A lysine on a strand of the target, an FHA domain-containing protein from the TACK group, is the landmark of this site: the starting nanobody both packs against it and hydrogen-bonds to it. Nearby lie a tyrosine-rich helix and a set of cysteine-bearing loops.

Target sequence: MVKVKCPYCNYEFDYDPHNPYCPNCGSVVPPPSQPQQQPQATPQQPTSQPRLAASRYVIYAVKQDGSRGKVAEVVEGGPEVVLGRYELYSYAWRDPDTISRVHVRFVVRNGKLYVRDDGSINGTYIDGQDIRGKGEVELPPGKEALLVNPKAPVIKLVAEPI

Starting nanobody (VHH, 126 residues): EVQLQASGGGLVQAGGSLRLSCAASGRTFGLNFMAWFRQAPGKEREFVTAIFLETGVTSYTDSVKGRFTISRDNAKNTVYLEMNSLKPEDTAVYYCATRFGGIGLSARDEDNYDYWGQGTQVTVSS

The predicted pose of the binder on its target:
């Protein structure tokens, strides 16, 4: 039995190739490489402010009544996080089938959260701008990402550092 | 919306067994994981066990490993908790909870659950 660390939630567990799922968050965990190794140590530039060790964000879907539900946590150095119809369905204000199955992708780089539209049918909008085809766009804390329709959104996402 | 109905609690002597059920109704498409939490008198609610509905992967708090088994029946939208070798410290109200989707969210964190059942009392006497 080989111990692994879940790349999504950092939970350590004994890897079973017949059941390659994290028992803490349910994510598929890749088999440990051989030679086993830490995630490739890409040398990180030293941060210019060690006290700003915020490298994790929570993504919320804002419901129509104003309350928020967590839909993801995104960790610097961890895998990119994809959200689409399955993850967001229950948070849709309307027409949830207009959310693409693979809609948006989140990653944390240098302490900042970035979002990319991952080829959605109906688009992703920040400050009214369609970000399809624009690569990674920063999503600052509290800024809204609107899915499908910027004037009558289907999904509203916000993020906060934790 | 999703509604959860927990049942099967009762009074049992130490060493005994109980089976709890949690049935989900309403809009259940896309439910990701279901869990049992418990709250003893004067204590905070704590994680007991969870199951991921698509994969059948399970998680248990250490104090119940080997004694409790969570299982699912997806056709009935129901999960079960088989509790064996019960101890007086297992006395609590048992709540089932669930949520849709999500990535990298701990099934052990009660704040990650959107829907909660009313709870069912389990009392284990000496």
């Amino acid at each position: 039995m080989v111990k692994v660390k879940c790349p999504y939630c950092n939970y350590e567990f004994d890897y079973d190739p017949h059941n390659p799922y994290c028992p803490n968050c349910g994510s598929v965990v890749p088999p440990p490489s051989q030679p086993q190794q830490q995630p490739q140590a890409t040398p990180q530039q030293p941060t210019s402010q060690p006290r700003l060790a915020a490298s994790r964000y929570v993504i919320y879907a804002v419901k129509q009544d104003g309350s928020r539900g967590k839909v993801a946590e995104v960790v610097e150095g961890g895998p990119e996080v994809v959200l689409g119809r399955y993850e967001l369905y229950s948070y849709a204000w309307r027409d949830p089938d207009t959310i693409s199955r693979v809609h948006v992708r989140f990653v944390v780089r240098n302490g900042k959260l970035y979002v990319r539209d991952d080829g959605s049918i109906n688009g992703t909008y920040i400050d009214g701008q369609d970000i399809r085809g624009k690569g990674e766009v920063e999503l600052p804390p509290g800024k809204e990402a609107l899915l499908v329709n910027p004037k009558a959104p289907v999904i509203k996402l916000v993020a906060e550092p934790i | 919306e999703v509604q959860l109905q927990a049942s099967g609690g009762g009074l049992v002597q130490a060493g005994g067994s109980l089976r709890l059920s949690c049935a989900a109704s309403g809009r259940t498409f896309g439910l990701n994981f279901m869990a049992w939490f418990r709250q003893a008198p004067g204590k905070e609610r704590e994680f007991v066990t969870a199951i991921f509905l698509e994969t059948g992967v399970t998680s248990y708090t250490d104090s119940v490993k080997g004694r409790f088994t969570i299982s699912r029946d997806n056709a009935k939208n129901t999960v079960y908790l088989e509790m064996n070798s019960l101890k007086p410290e297992d006395t609590a109200v048992y709540y089932c909870a669930t949520r849709f989707g999500g990535i990298g969210l701990s099934a052990r964190d009660e704040d990650n659950y959107d829907y909660w059942g009313q709870g069912t009392q389990v009392t284990v006497s000496s």

The structures here are predicted, and every statement about binding rests on computed ratings of their interfaces rather than on measurement. Residues are numbered sequentially along each chain, not by an antibody scheme. Each round makes one or more substitutions in the best binder so far, called the template, and is judged against it.

Round 1 changes R to E at position 99 in CDR3, where the arginine hydrogen-bonds to target Y91 and to the backbone of target K70, the landmark lysine. The variant is predicted to bind far more weakly, so the arginine stays. No reliable placement on the target emerges. Glutamate is shorter, opposite in charge and unable to donate hydrogen bonds as arginine does, any of which could account for the loss.

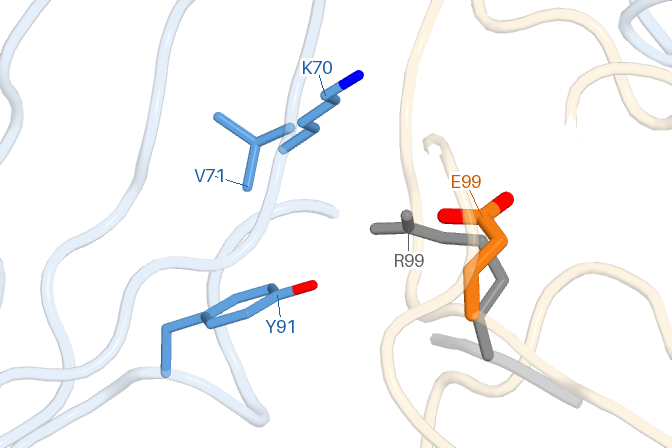
R to E at position 99, with the old side chain in gray, the new one in orange, and target K70, V71 and Y91 in blue. The close-ups each come from a single predicted structure, whose polar contacts are dashed; only those that persist from model to model count as bonds in the text.

Round 2 substitutes V to S at position 57, a CDR2 residue resting against target Y21 and P23. Predicted binding is improved, and the variant becomes the template. Serine keeps only the P23 contact, while binder F33 gains packing against target G26 and binder L105 against target E73. A smaller, polar side chain may let the nanobody settle more closely against this loop.

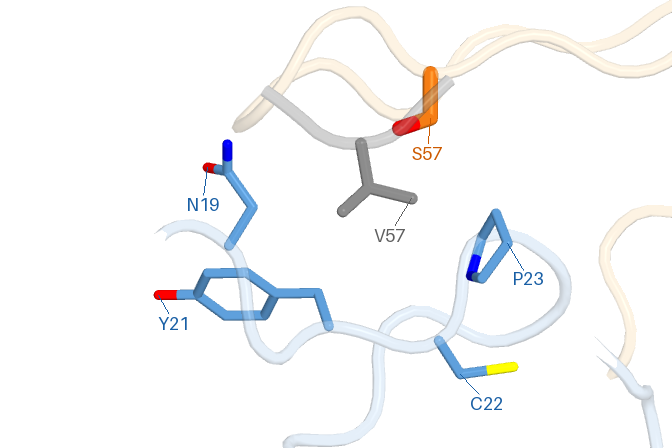
V to S at position 57, beside target N19, Y21, C22 and P23.

In round 3 the substitution is F to N at position 33 in CDR1, whose ring lies against target C25 and G26. The calculation disfavors it, and the template is retained. Asparagine makes no lasting contact with the target. Binder F52 and S59 pick up packing on the loop, but binder F52 and E54 leave target Y21, and binder R99 loses a hydrogen bond to the backbone of target C25. The ring probably supports the loop with a broad surface that a short amide cannot supply.

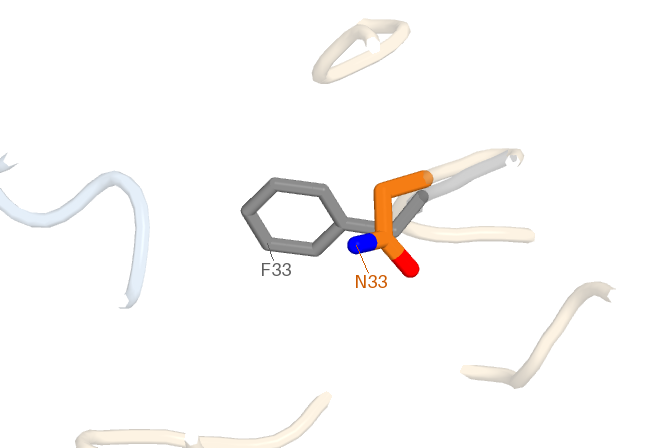
F to N at position 33, with the old binder laid onto the new pose and no target residue near enough to draw.

Round 4 combines F to L at position 29, F to L at position 52 and G to F at position 104. In CDR1, F29 touches target Y89 and hydrogen-bonds through its backbone to target S90. In CDR2, F52 contacts target Y21 and G26, and in CDR3 the backbone of G104 bonds to target S27. The result is a large predicted loss, and none of the three is kept. The complex cannot be modelled with confidence. A bulky ring replacing glycine is a plausible cause, but its effect cannot be separated from the removal of two aromatic side chains.

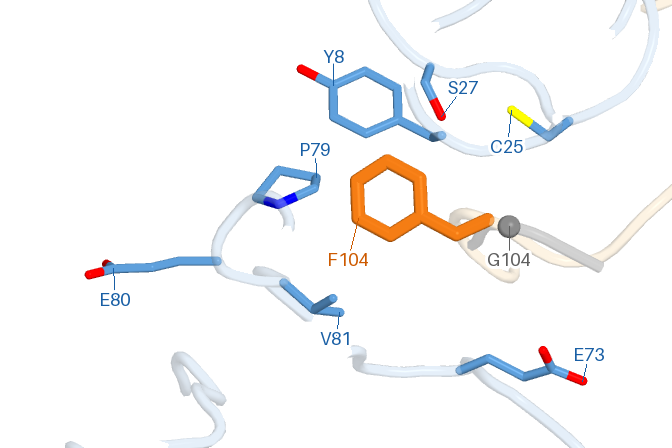
G to F at position 104, among target Y8, C25, S27, E73, P79, E80 and V81.

Round 5 tries D to W at position 114 in CDR3, where the template's aspartate only grazes target K63, R68, G69, K70 and Y91. Predicted binding is much weaker, and the aspartate remains. Tryptophan does pack against target Y91, but it removes a negative charge from a patch of lysines and arginine. That charge may help even without close contact, or the indole may simply be too large here.

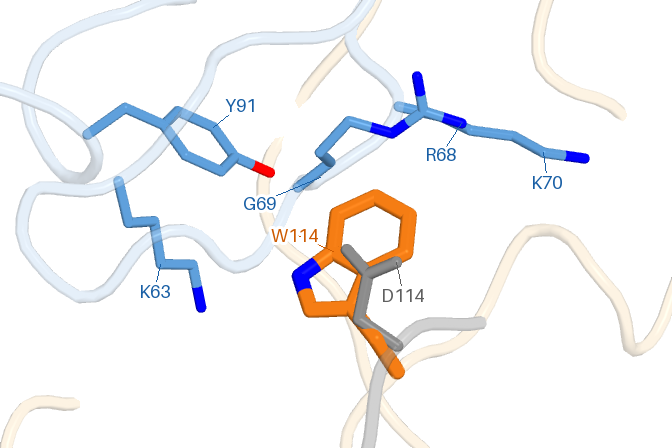
D to W at position 114, with target K63, R68, G69, K70 and Y91.

Round 6 makes three CDR3 substitutions: G to S at position 102, G to S at position 104 and N to E at position 112. Binder G102 brushes target C25, S27 and V71, G104 has its backbone bond to target S27, and N112 hydrogen-bonds to target K70. The set is strongly disfavored by the calculation and is dropped. No dependable binding mode is found. The glycines may allow a backbone shape or close approach that serine hinders, although the change at 112 could also be responsible.

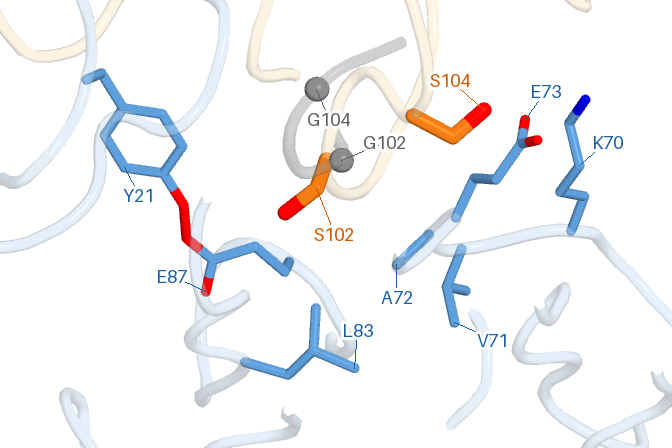
G to S at positions 102 and 104, shown with target Y21, K70, V71, A72, E73, L83 and E87.

Round 7 changes G to P at position 101, a CDR3 glycine in only faint contact with target E87. This variant is predicted to bind more tightly and takes over as the template. Proline packs against Y86 and E87 of the target helix, and binder D114 now meets target G69, although binder I103 and L105 lose their contacts with target E73. The ring likely adds nonpolar surface against the helix and may also stiffen the loop in a suitable shape.

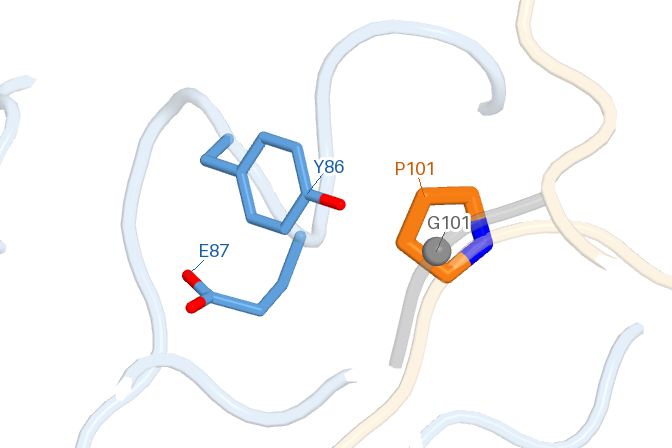
G to P at position 101, next to target Y86 and E87.

Round 8 tests D to S at position 111 in CDR3, where the aspartate scarcely reaches target K70. Predicted binding is essentially unchanged, so the template stands. Serine hydrogen-bonds to that lysine and the backbone bond between binder I103 and target E73 returns, while binder D114 comes away from target G69. The added hydrogen bonds bring no clear net benefit.

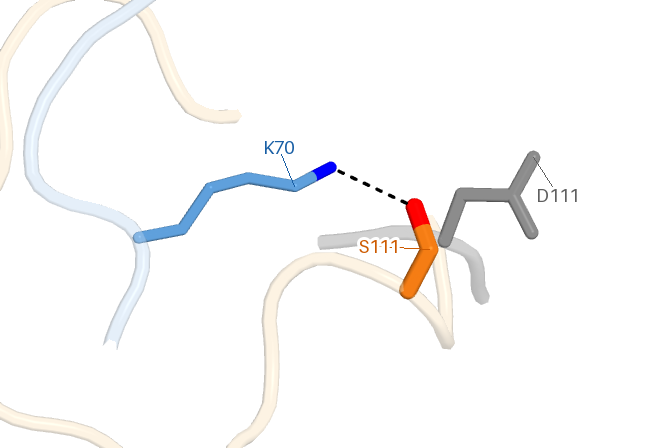
D to S at position 111, with target K70.

Round 9 substitutes L to P at position 105, a CDR3 leucine lying along K70, V71 and A72 of the target strand. Predicted binding is sharply reduced, and the leucine is kept. The variant has no trustworthy pose. Proline offers less reach and restricts the backbone, so it may both remove the packing and distort the stretch where binder I103 pairs with the strand.

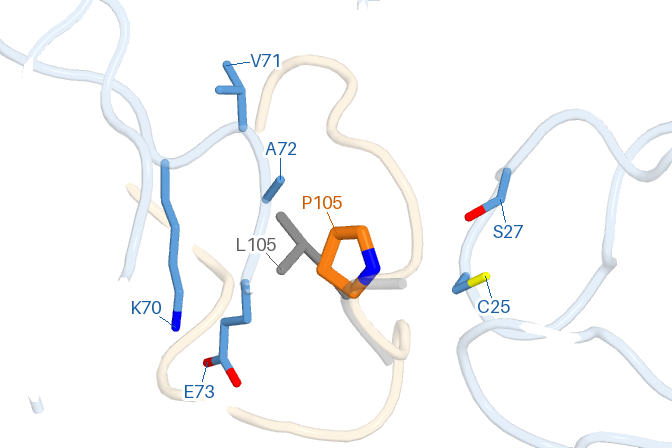
L to P at position 105, with the variant laid onto the earlier design's pose near target C25, S27, K70, V71, A72 and E73.

Round 10 brings together G to Y at position 30, F to W at position 100 and D to S at position 111. In CDR1, G30 skims target S90; in CDR3, F100 rests on target S90 and Y91, and D111 sits at the fringe of target K70. There is a predicted gain, and all three enter the template.

Tyrosine packs against target Y89, tryptophan keeps the contacts of the phenylalanine, and serine again bonds to target K70. Binder E1 forms a salt bridge with target K63, and binder I103 and L105 regain target E73, while binder F29 loses its helix contacts and D114 leaves target G69. Because the serine alone made little difference, the added aromatic surface against the helix is the likelier source, though neither ring is tested separately.

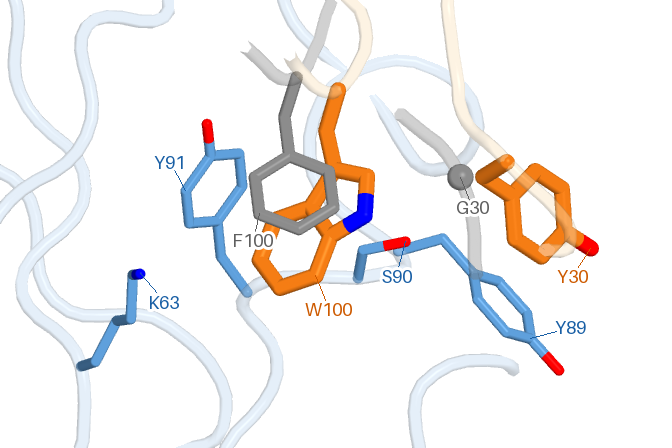
F to W at position 100 and G to Y at position 30, with target K63, Y89, S90 and Y91.

In round 11 the change is P to R at position 101, where the proline now leans on target Y86. Predicted binding is weaker, and proline stays. Arginine packs against target E87 instead. Binder F52 and S59 gain loop contacts, but binder F33 loses target C25 and G26, and the salt bridge from binder E1 disappears. With both glycine and arginine faring worse, proline's compact, rigid ring seems to be what suits this spot.

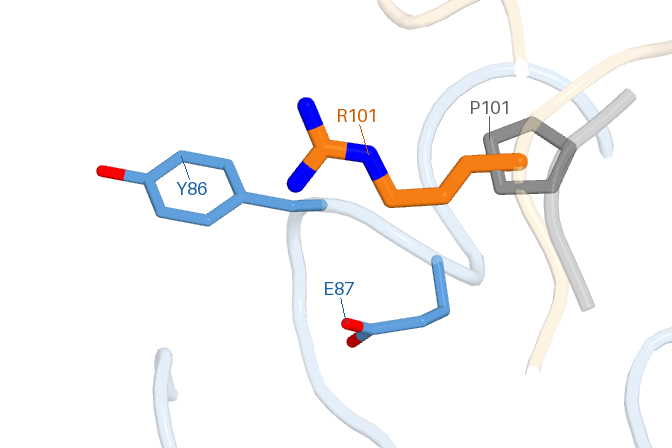
P to R at position 101, beside target Y86 and E87.

Round 12 makes the single substitution G to Q at position 104, whose backbone hydrogen-bonds to target S27. The variant is predicted to bind much more weakly and is set aside. Glutamine touches target Y8 and binder F33 gains target N24, but the bond to S27 is gone. Every variant with a side chain here has fared badly, and this one isolates the position, suggesting that the loop needs glycine's small size or backbone freedom.

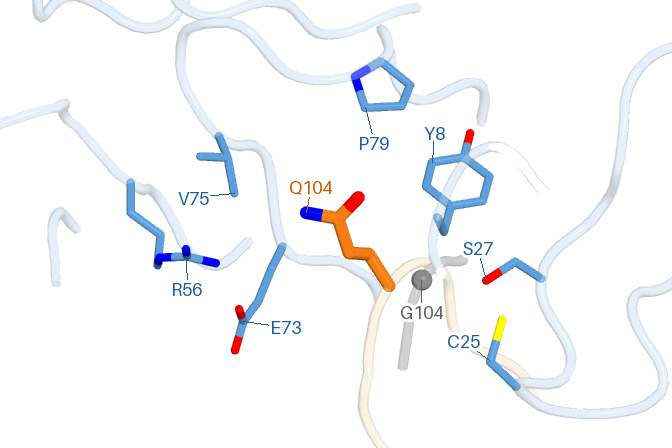
G to Q at position 104, among target Y8, C25, S27, R56, E73, V75 and P79.

Round 13 changes G to L at position 102, which lightly touches target C25, S27 and V71. A large predicted loss follows, leaving the template as it is. The model gives no credible complex from which to read new contacts. There may be no room for leucine between the target's loop and strand, or CDR3 may need a turn that glycine makes most easily.

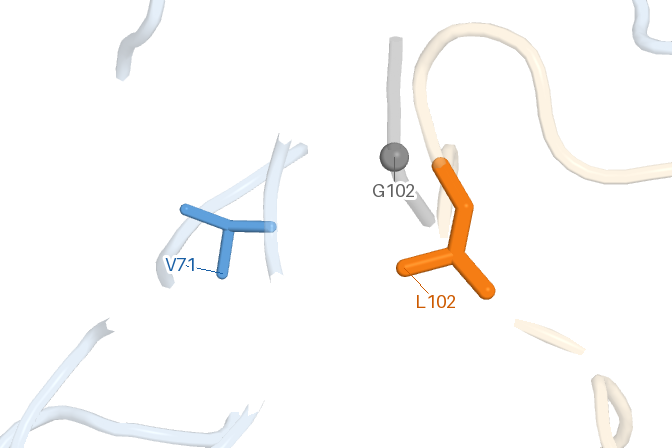
G to L at position 102, with target V71.

Round 14 tries E to M at position 54 in CDR2, where glutamate lies against target Y21. Predicted binding stays about level, and the substitution is not carried forward. Methionine keeps that contact and also reaches target Y86. The extra packing yields no evident advantage, and the charge appears dispensable.

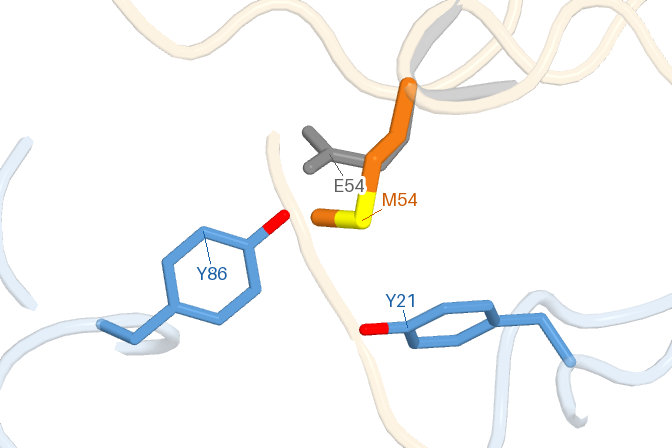
E to M at position 54, with target Y21 and Y86.

Round 15 substitutes L to I at position 31, a CDR1 residue with no consistent target contact. The calculation favors neither version, so leucine remains. Isoleucine likewise stays clear of the target, although binder F33 gains a contact with target N24. Little effect is a reasonable result for a conservative swap outside the contact surface.

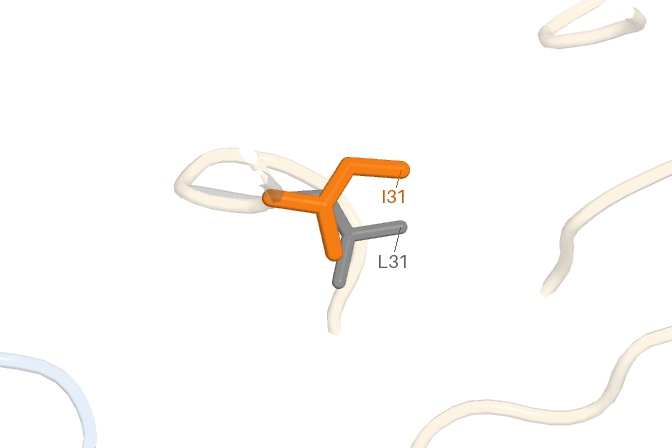
L to I at position 31, with no target residue close enough to be shown.

Round 16 changes S to M at position 106 in CDR3, where serine hydrogen-bonds to target N24. Predicted binding is reduced, and serine is retained. Methionine trades that bond for packing against target C9, while binder I103 gains target S27 and binder T55 loses target Y21. A small hydrogen-bonding group apparently suits this loop better than a long nonpolar one.

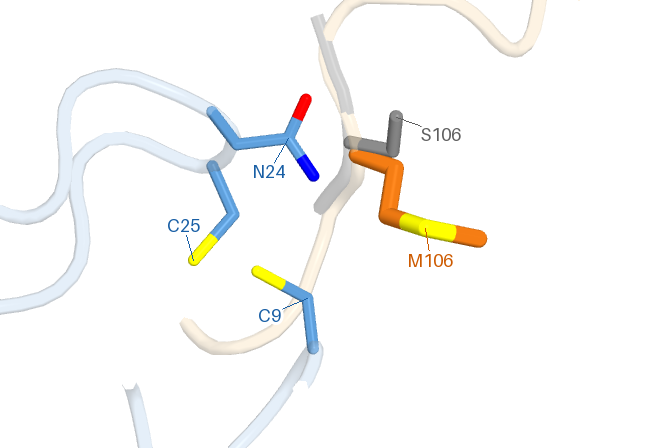
S to M at position 106, near target C9, N24 and C25.

The best design overall is the template from round 10. It carries G to Y at position 30, V to S at position 57, F to W at position 100, G to P at position 101 and D to S at position 111. Its predicted binding is far stronger than that of the starting nanobody, and its interface is modelled with confidence.

Final sequence: EVQLQASGGGLVQAGGSLRLSCAASGRTFYLNFMAWFRQAPGKEREFVTAIFLETGSTSYTDSVKGRFTISRDNAKNTVYLEMNSLKPEDTAVYYCATRWPGIGLSARDESNYDYWGQGTQVTVSS

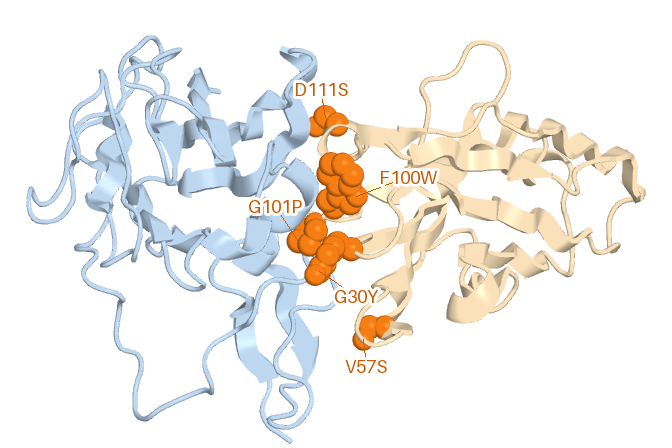
The whole final complex, with the target in pale blue, the binder in pale orange and the side chains that differ from the start as orange spheres.

The predictions favor a binder whose CDR3 fits closely between the target's strand, helix and loops. Binder I103 pairs its backbone with target V71 and E73 while packing against target Y8, V81 and E87. Around it, the preferred residues are glycine at 102 and 104, leucine at 105 along the strand, and a small polar serine at 106 for target N24. Arginine is favored at 99, as is aspartate at 114 near the basic patch, and binder S111 and N112 supply hydrogen bonds to target K70.

Toward the helix, the calculations favor proline at 101 and, as tested together, large aromatics at 30 and 100. Along the target loop from Y21 to G26, they favor an aromatic ring at 33 and a small serine at 57, while positions 31 and 54 tolerate the swaps tried. The changes to avoid are side chains at 102 or 104, proline at 105, charge reversal at 99, loss of the ring at 33, and long or bulky replacements at 101, 106 or 114, even when they make a new contact.